Student: The target is the EthD domain-containing protein from leotiomyceta, and the binder is an antibody Fv, with each chain numbered sequentially from its first residue.
Target sequence: MASTTSPNTSQATVLYPNTDASTFDLEYYLKTHMPLVDEHWGPKGLKGWTITKYVTADGNEPKFSIAAVLTWESDAHALDALKSEAAKIVLGDIPKFSNVEPVVMLGSVIAAKGSMS
Starting design, heavy chain (HC) and light chain (LC): VH: EVQLVESGGDLVKPGGSLKLSCAASGFTFSDYWMSWVRQTPDKRLEWVATIKDDGSETYYPDTVKGRFTISRDNAKNTLYLQMSSLKSEDTAMYYCTRLPYSKWYNFDIEFYWGQGTSVTVSS VL: NIMMTQSPSSLAVSAGEKVTMNCKSSQSLFHLYPFQDYLAWYQQKPGQSPKLLIYWASDRASGVPDRFTGSGSGTDFTLTISSVQTEDLAVYYCHQFYKKPPFTFGGGTKLEIK

A model of the two together, with the target as the first chain:
């Protein structure tokens, strides 16, 4: 995955809030949901993704439990994928593993430095 | 099948009152926000009132606020619009509408419309 | 309240012609989740209740012919009929359903067939 995060690529960052009542089924997410993402968005220029599980540090609970960062070849690829019929399938699957609405952000990578994997 | 049947439309004089009803069937009424929308003689559609699925919140435009009251009886699957201090500009076809299911995960955004009930406010 | 402005207010065309009508909102109807514009188009034929034609700005409702295309994003939206049929005589309304009431309508575009 050495070149998935480069200047001029586009990223969607998906954050799942961590609240007292929130739940997140990580096994379903990794085993079922992310393969669904690959199936539907891989052909549309998805270059790769990372999933981060945030940890308790200094005794404070993180504001978000899980983050996904998805990288597309360009802004145009990301927009086409997110507006596609396939997006309804991918985004509609979220209730299967999360009882909270995700926070979604979209942006362009403006700088990167390699060899951090 | 989703059905919305309005009733209670009539000819009334300015300053009069009228209560409209909408009988709902074919869906779980208490899961949906509901609205009244009116169509004036010039064919413009105007939002009139909205009520939350449990009835705890109501919303009105300034043109009817204080004169119209939306309410619902979830046990009877019925939506109401109580109209008072009626004016000639309230003359319209009044439609009962079902708003899309209000949960964040719902992507089915169908609005359903009844057939309407006619209100004429004339001297 | 979000104001919706439609243009033109009316137009007349011959069957088979392409028709374009516009809708503008006073604020953006786009939201990153579910990455959609909260804009619908309704068709109202004479003597009938309004019927859903397009939702999410560009998705056709069930049974709507391919000649109807919704496009645009943010504040500017377009409904196009690629080859108008005689049964398309109607008033067309855009409608925003962004988040919470009030959900408001454009003033309508009346389509007549010559």
């Amino acid at each position: 995955m050495a070149s998935t995060t480069s200047p001029n690529t586009s990223q969607a960052t998906v954050l799942y809030p961590n609240t007292d009542a929130s739940t997140f089924d990580l096994e379903y997410y990794l085993k079922t949901h992310m393969p669904l993402v690959d199936e539907h968005w891989g052909p549309k220029g998805l270059k790769g993704w990372t999933i981060t599980k945030y940890v308790t540090a200094d005794g404070n609970e993180p504001k978000f439990s899980i983050a996904a960062v998805l990288t597309w070849e360009s802004d145009a690829h990301a927009l086409d994928a997110l507006k596609s019929e396939a997006a309804k399938i991918v985004l509609g699957d979220i209730p299967k593993f999360s009882n909270v609405e995700p926070v979604v952000m979209l942006g362009s990578v403006i700088a990167a430095k390699g060899s951090m994997s | 099948e989703v059905q919305l049947v309005e009733s209670g439309g009539d000819l009334v004089k300015p300053g009069g009152s009228l209560k409209l009803s909408c009988a709902a069937s074919g869906f779980t009424f208490s899961d949906y926000w509901m609205s009244w929308v009116r169509q004036t003689p010039d064919k413009r559609l105007e939002w009139v009132a909205t009520i939350k699925d449990d009835g705890s919140e109501t919303y009105y435009p300034d043109t009817v606020k204080g004169r119209f009251t939306i309410s619902r009886d979830n046990a009877k699957n019925t939506l109401y619009l109580q109209m008072s201090s009626l004016k000639s500009e309230d003359t319209a076809m009044y439609y009962c509408t079902r708003l899309p299911y209000s949960k964040w995960y719902n992507f089915d955004i169908e609005f359903y419309w009844g057939q309407g009930t006619s209100v004429t406010v004339s001297s | 309240n979000i104001m919706m402005t439609q243009s033109p207010s009316s137009l007349a065309v011959s069957a088979g012609e392409k028709v374009t009508m516009n809708c503008k909102s006073s604020q953006s109807l786009f939201h990153l989740y579910p990455f959609q514009d909260y804009l619908a188009w309704y068709q109202q034929k004479p003597g009938q209740s309004p019927k859903l034609l397009i939702y999410w700005a560009s998705d056709r409702a069930s049974g709507v012919p391919d000649r109807f295309t919704g496009s645009g994003s943010g504040t500017d939206f377009t409904l196009t009929i690629s080859s108008v049929q005689t049964e398309d005589l109607a008033v067309y309304y855009c409608h925003q359903f962004y988040k919470k009431p009030p959900f408001t309508f454009g003033g309508g575009t009346k389509l007549e067939i010559k």

Tutor: Everything we discuss, structures and outcomes alike, is computed rather than measured: these are in silico predictions of binding, based on how a model scores the interface.

Student: The first step is LC F35W. F35 sits in CDR-L1 and packs against the target's L79, L82, K83 and L106. Is this substitution predicted to turn the starting design into a better or a worse binder?

Tutor: A worse binder, by a wide predicted margin, so the starting design remains the working design. The model finds no reliable placement for the variant, so W35 has no contacts we can trust. Both side chains are aromatic, but tryptophan is larger, and the likely reason is that this site has little room for the extra bulk.

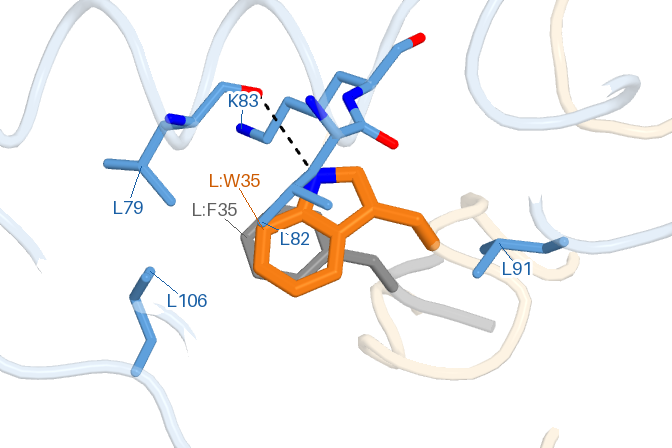
LC F35W, with the old side chain in gray, the new one in orange and the target's L79, L82, K83, L91 and L106 in blue. Only one of the repeated predictions is pictured each time, with dashes for its possible hydrogen bonds; a bond that most other predictions lack is treated as absent in the text.

Student: At the same position, the next step is LC F35R. The phenylalanine it replaces still packs on the target's L79, L82, K83 and L106. Would the F35R variant be predicted to bind better or worse than the working design?

Tutor: Worse than the working design, and again by a large predicted margin. F35 stays. The model can't settle on a dependable pose with R35 in place. Arginine puts a positive charge where the old ring met leucines and a lysine, K83, and that is probably a poor match in both polarity and charge.

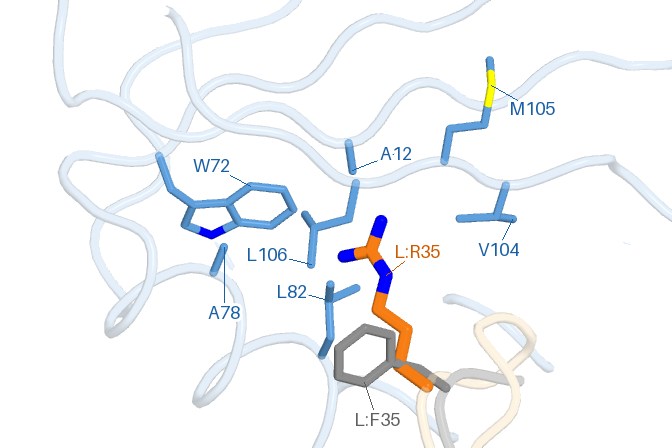
LC F35R, laid onto the earlier design's pose, with the target's A12, W72, A78, L82, V104, M105 and L106.

Student: Now three substitutions arrive together: HC K103E/HC N106S/LC H31A. The two heavy-chain residues are in CDR-H3 and have no steady contact with the target. H31, in CDR-L1, only grazes the target's E101. Does this set make a weaker binder, as predicted?

Tutor: Not weaker; stronger, in the prediction. All three are carried forward into the working design. Yet none of the new residues, E103, S106 or A31, holds a steady target contact, and LC Y33 even loses its packing on the target's V104. The contacts don't explain the gain, and nothing here separates the three.

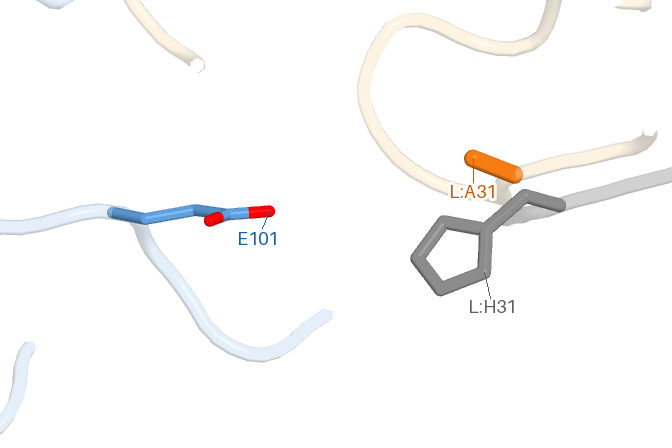
LC H31A, shown with the target's E101.

Student: The next step is LC L32N/LC Y33I/LC K99Q. In CDR-L1, L32 packs on the target's V104, while Y33 packs on L91, I94, E101 and P102 and its side chain hydrogen-bonds to the backbone of L91. In CDR-L3, K99 forms a salt bridge with the target's E101. Is this set expected to give a better or a worse binder?

Tutor: A worse one, by a wide predicted margin, so the working design keeps L32, Y33 and K99. No trustworthy pose emerges, and the new contacts can't be read. The set removes a nonpolar side chain, an aromatic one and a positive charge that faces an acid. Any of these losses could plausibly hurt, but the step can't say which matters most.

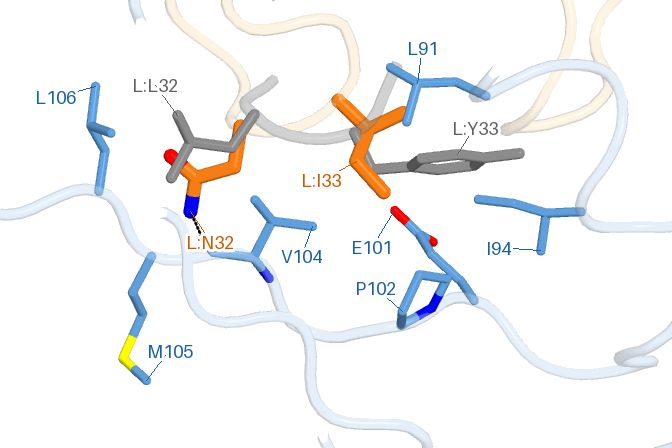
LC Y33I and LC L32N, with the target's L91, I94, E101, P102, V104, M105 and L106.

Student: What about HC S102L, a single substitution in CDR-H3? S102 makes no steady contact with the target. Would the variant be predicted to bind better or worse than the working design?

Tutor: Better than the working design, as predicted, so L102 is carried forward. The new leucine doesn't make a steady target contact either. Its benefit therefore isn't visible at the interface, and the contacts leave it unexplained.

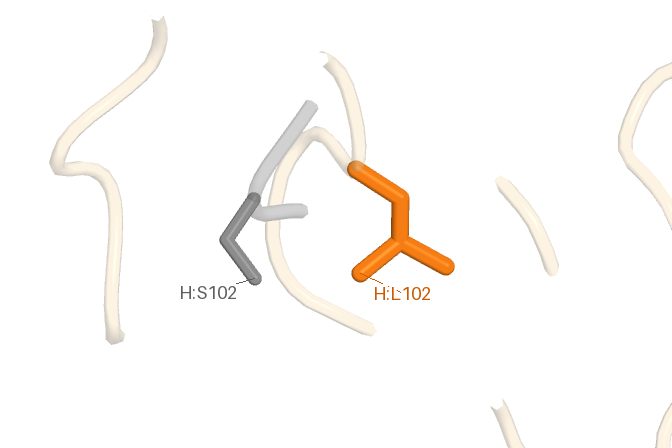
HC S102L, where no target residue is close enough to be drawn.

Student: Staying in CDR-H3, the next step is HC F107N. F107 packs on the target's L91 and G92. Is the change predicted to make a weaker binder of the target?

Tutor: Yes, a much weaker binder in the prediction, and F107 is kept. N107 has no steady contact with the target, although LC Y33 regains its packing on V104. Asparagine is smaller and more polar than phenylalanine, so the lost nonpolar packing on L91 is a likely part of the cost.

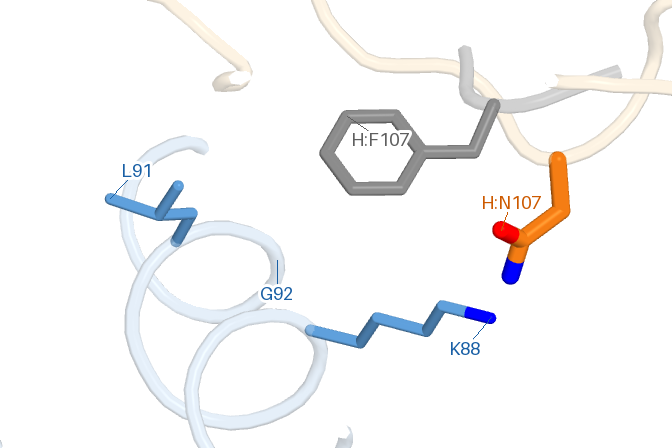
HC F107N, with the target's K88, L91 and G92.

Student: Next is LC D59E, in CDR-L2. D59 forms a salt bridge with the target's K88, but it also sits near E85, which carries the same charge as it does. Could this substitution be expected to give a better or a worse binder?

Tutor: Neither; the prediction puts it about level with the working design, which keeps D59. E59 has the same salt bridge with K88 and the same like-charged neighbor in E85. Since the negative charge is preserved, a similar result makes sense.

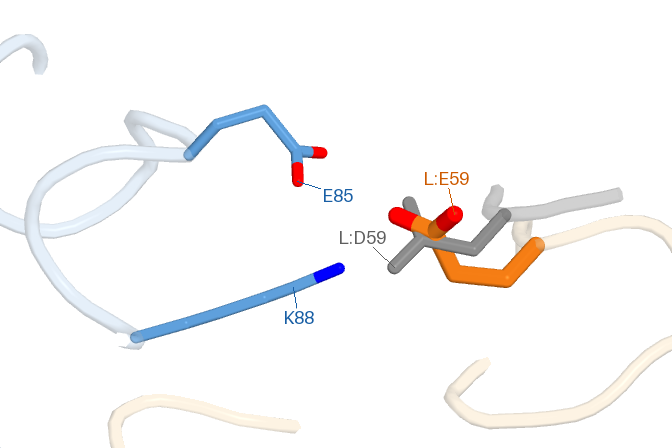
LC D59E, with the target's E85 and K88.

Student: The following step is HC D53Q/HC L99G/HC F107N. D53, in CDR-H2, and L99, in CDR-H3, have no steady target contact, while F107 packs on the target's L91 and G92. Would this combination be predicted to bind better or worse than the working design?

Tutor: Better, according to the prediction, so all three substitutions are carried forward. Q53, G99 and N107 make no steady contacts themselves. Elsewhere, LC L32 adds packing on the target's L106, and the LC Y33 side chain hydrogen-bonds to the backbone of L91. Those gains may help offset the lost F107 packing. F107N alone was predicted to be far worse, so its company matters, but we can't tell whether D53Q, L99G or both make the difference.

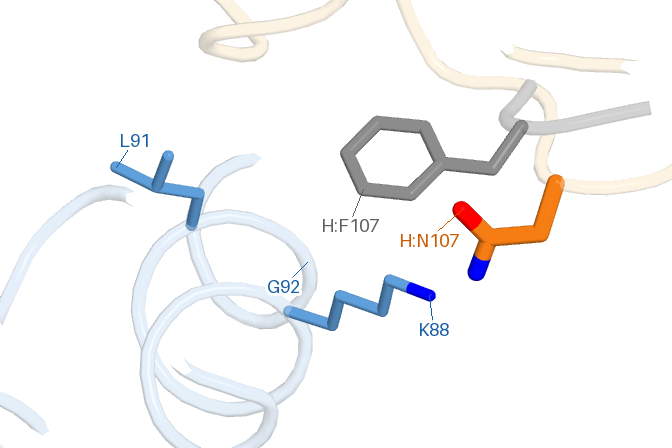
HC F107N, as part of the three-substitution set, with the target's K88, L91 and G92.

Student: Now CDR-L1 again, with LC L32Y/LC F35V/LC Q36D. L32 packs on the target's V104 and L106, F35 packs on L79, L82 and K83, and Q36 is only just within reach of K88. Does this set make a weaker binder, as predicted?

Tutor: Yes, a far weaker one in the prediction, and the working design is unchanged. Y32 keeps V104 and L106 and adds M105, but V35 keeps only L82 and K83, and D36 has no steady contact. Elsewhere, HC W104 loses its packing on N99 and LC D59 loses its salt bridge with K88. Valine's smaller size probably explains the lost contact with L79, though the overall drop belongs to the set.

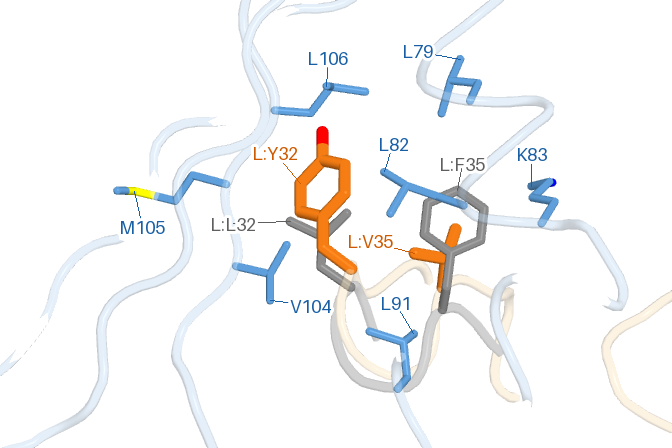
LC F35V and LC L32Y, with the target's L79, L82, K83, L91, V104, M105 and L106.

Student: LC L32K takes one of those positions by itself. L32 still packs on the target's V104 and L106. Is lysine predicted to make this a better or a worse binder?

Tutor: A worse binder, as predicted, though the drop is plain rather than drastic. L32 stays. K32 still packs on V104 but no longer on L106. A charged side chain is probably less at home than leucine beside these nonpolar residues.

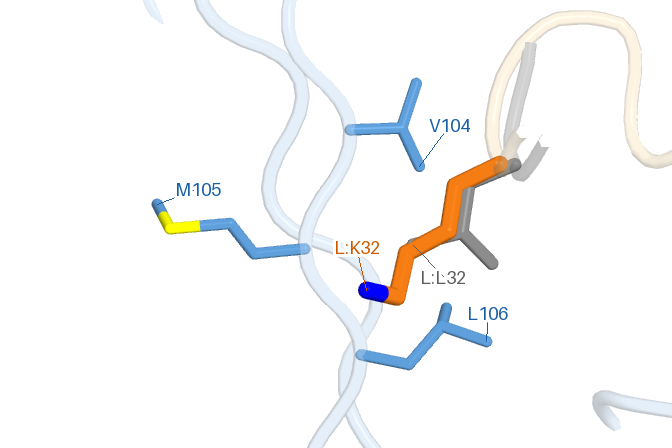
LC L32K, with the target's V104, M105 and L106.

Student: The next step spans both chains: HC Y105D/LC F35N/LC D59I. Y105, in CDR-H3, packs on the target's P95; F35 packs on L79, L82 and K83; and D59 has its salt bridge with K88. Would the variant be predicted to bind better or worse than the working design?

Tutor: Worse, and by a wide predicted margin, so none of the three is adopted. D105 still packs on P95, and the N35 side chain hydrogen-bonds to the backbone of L82, but I59 has no steady contact. LC L32 also loses L106, and LC Y33 loses its hydrogen bond to L91. Isoleucine has no charge to pair with K88, which likely contributes, but the three effects remain mixed.

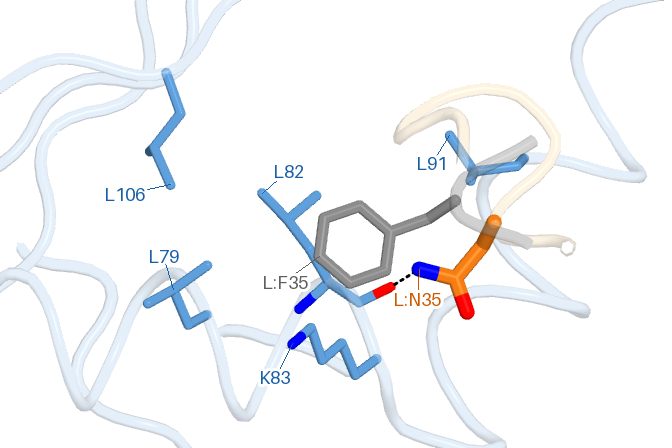
LC F35N, with the target's L79, L82, K83, L91 and L106.

Student: Then comes HC W104N/LC Y33W/LC D59Q. W104, in CDR-H3, packs on the target's I94, P95, N99, V100, E101 and P102. Y33 packs on L91, I94, E101 and P102 and hydrogen-bonds to the L91 backbone, while D59 pairs with K88. Is this predicted to be a weaker binder?

Tutor: Yes, far weaker in the prediction, and the working design stands. The modelled pose is too uncertain to give new contacts. Replacing W104's broad aromatic surface with a small polar side chain is a likely source of trouble, but the other two substitutions could share the blame.

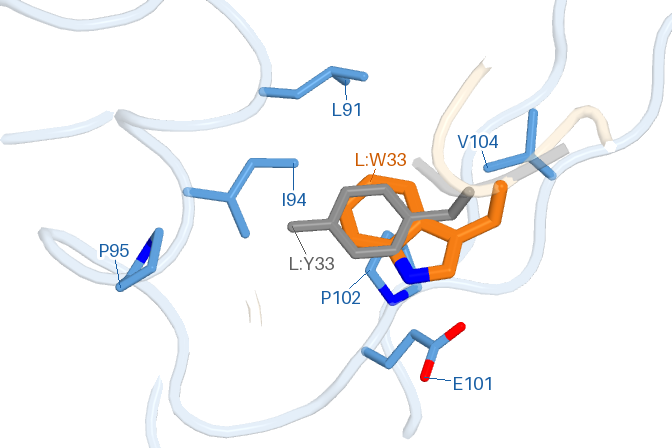
LC Y33W, with the target's L91, I94, P95, E101, P102 and V104.

Student: A gentler change at W104 comes next, in HC W104Y/LC P34I/LC D59Q. W104 has the same broad packing, P34 in CDR-L1 lightly brushes the target's L91, and D59 pairs with K88. Is the set expected to give a better or a worse binder?

Tutor: A much worse binder, as predicted, so W104, P34 and D59 all remain. Once more there is no pose firm enough to show what the new residues touch. Tyrosine is aromatic but smaller than tryptophan, so it may not cover the same surface. Still, this step doesn't test W104Y alone.

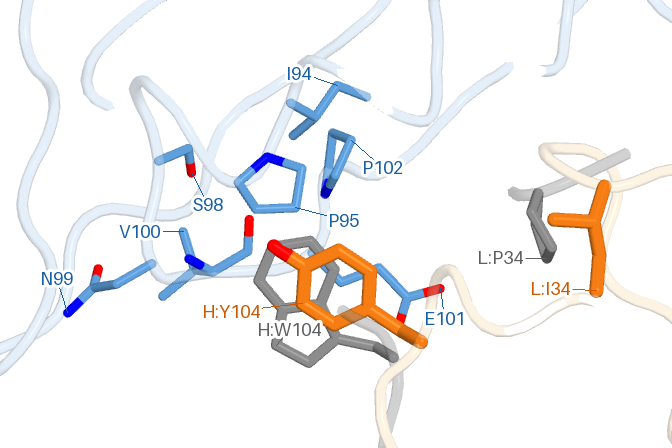
HC W104Y and LC P34I, with the target's I94, P95, S98, N99, V100, E101 and P102.

Student: What if D59 is left alone? The next step is HC W104N/LC L32V/LC P34L. W104 packs on the target from I94 to P102, L32 packs on V104 and L106, and P34 has only its light touch on L91. Would it be predicted to bind better or worse than the working design?

Tutor: Worse than the working design, again by a large predicted margin, and nothing is carried forward. The model gives no placement worth reading for contacts. Loss of tryptophan's large nonpolar surface is again a reasonable suspect, since D59 is intact here, but L32V and P34L haven't been ruled out.

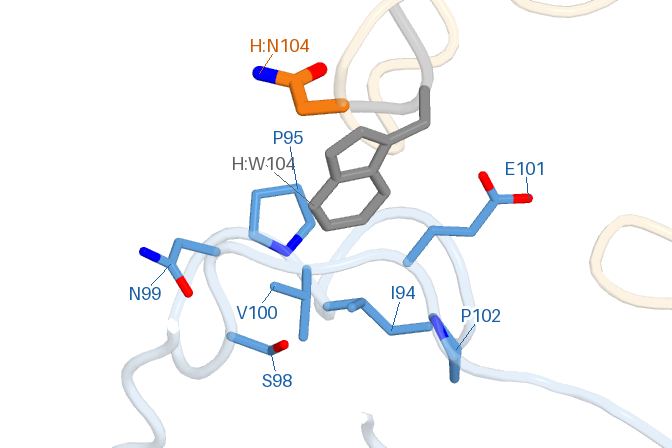
HC W104N, with the target's I94, P95, S98, N99, V100, E101 and P102.

Student: Next is LC L32K/LC Y33R/LC D59N. L32 packs on the target's V104 and L106, Y33 has its packing and its hydrogen bond to the L91 backbone, and D59 pairs with K88. Does this make a weaker binder, as predicted?

Tutor: Yes, a far weaker one in the prediction, so the working design keeps all three original residues. The new side chains can't be placed with confidence. The set adds two positive charges and removes the negative charge facing K88, a shift that probably suits this part of the target poorly. L32K alone was predicted to be worse, but less severely.

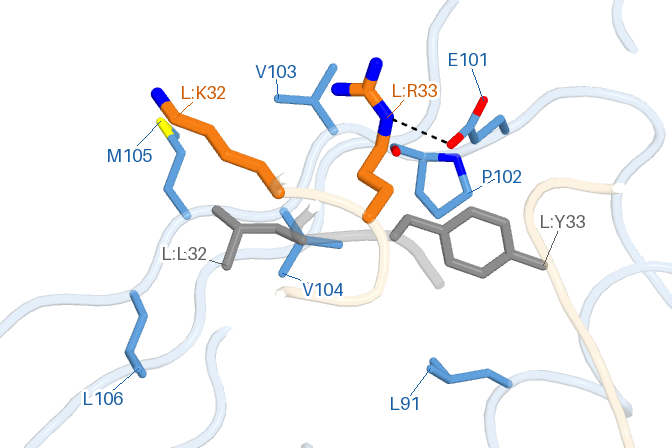
LC Y33R and LC L32K, with the target's L91, E101, P102, V103, V104, M105 and L106.

Student: The next set is LC L32I/LC P34V/LC K99Y. L32 packs on the target's V104 and L106, P34 grazes L91, and K99 holds its salt bridge with E101. Is this expected to be a better or a worse binder?

Tutor: A worse binder, by a wide predicted margin, and the set is dropped. There is no dependable pose from which to read new contacts. Isoleucine and valine are still nonpolar, whereas K99Y removes the positive charge opposite E101. That makes K99Y a plausible cause, not a proven one.

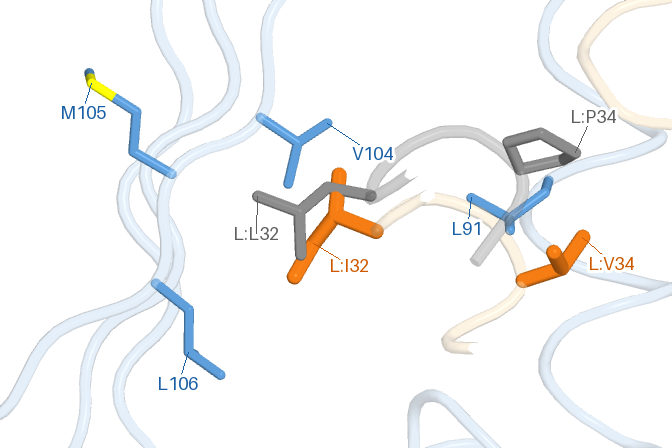
LC L32I and LC P34V, with the target's L91, V104, M105 and L106.

Student: And HC E103K/HC Y105F/HC S106H, all in CDR-H3? E103 and S106 have no steady target contact, while Y105 packs on the target's P95. Would this variant be predicted to bind better or worse than the working design?

Tutor: Worse, by a large predicted margin, so E103, Y105 and S106 stay. F105 still packs on P95, and K103 and H106 have no steady contacts. LC L32 gains packing on M105, but LC Y33 loses its hydrogen bond to L91 and LC D59 loses its salt bridge with K88. Those distant losses may explain part of the drop, but the contacts don't show which substitution causes them.

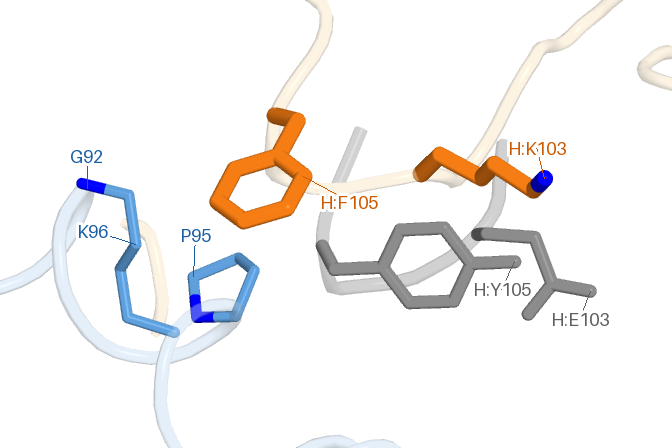
HC Y105F and HC E103K, with the old binder laid onto the new pose and the target's G92, P95 and K96.

Student: Which design ends up as the overall best?

Tutor: The one carrying HC D53Q, L99G, S102L, K103E, N106S and F107N, together with LC H31A. It is predicted to be far better than the starting design, and its modelled interface is confident.
Best design, heavy and light chains: VH: EVQLVESGGDLVKPGGSLKLSCAASGFTFSDYWMSWVRQTPDKRLEWVATIKQDGSETYYPDTVKGRFTISRDNAKNTLYLQMSSLKSEDTAMYYCTRGPYLEWYSNDIEFYWGQGTSVTVSS VL: NIMMTQSPSSLAVSAGEKVTMNCKSSQSLFALYPFQDYLAWYQQKPGQSPKLLIYWASDRASGVPDRFTGSGSGTDFTLTISSVQTEDLAVYYCHQFYKKPPFTFGGGTKLEIK

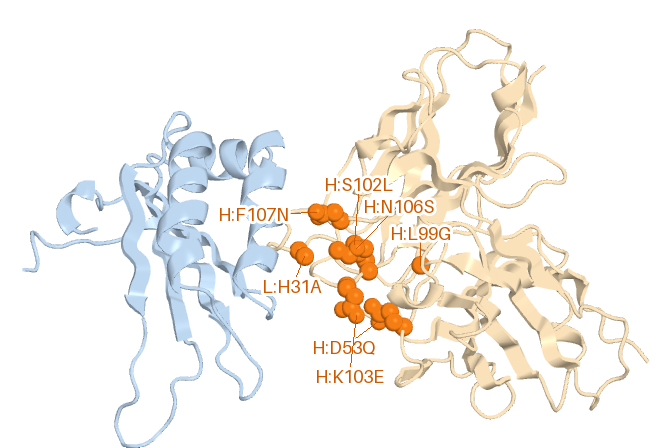
The whole complex, with the target in pale blue, the binder in pale orange and the side chains that differ from the start as orange spheres.

Student: So what does this target want from a binder?

Tutor: The predictions favor a large aromatic side chain at LC F35, against the target's L79, L82 and K83. Phenylalanine is the best choice seen: tryptophan and arginine both fail alone, and valine and asparagine fail within sets. At LC L32, they favor a nonpolar side chain near V104 and L106. Lysine is worse there even alone, while leucine's advantage over valine, isoleucine or tyrosine is less certain because those came in sets.

HC W104 covers the stretch from I94 to P102, and LC Y33 combines packing with a hydrogen bond to the L91 backbone. Keeping both is the cautious choice, though neither was tested alone. Charge appears to matter too: an acid at LC 59 faces K88, with aspartate and glutamate about equal, and a lysine at LC 99 faces E101. Neutral replacements at these two positions appear only in failed sets, so their individual cost is unknown.

Avoid placing a positive charge at LC 32 or LC 35, and don't assume that a substitution behaves the same in every background. HC F107N is predicted to hurt alone but belongs to a better set with D53Q and L99G. Finally, residues without steady target contacts still deserve attention, because S102L improves the prediction for reasons the interface doesn't reveal.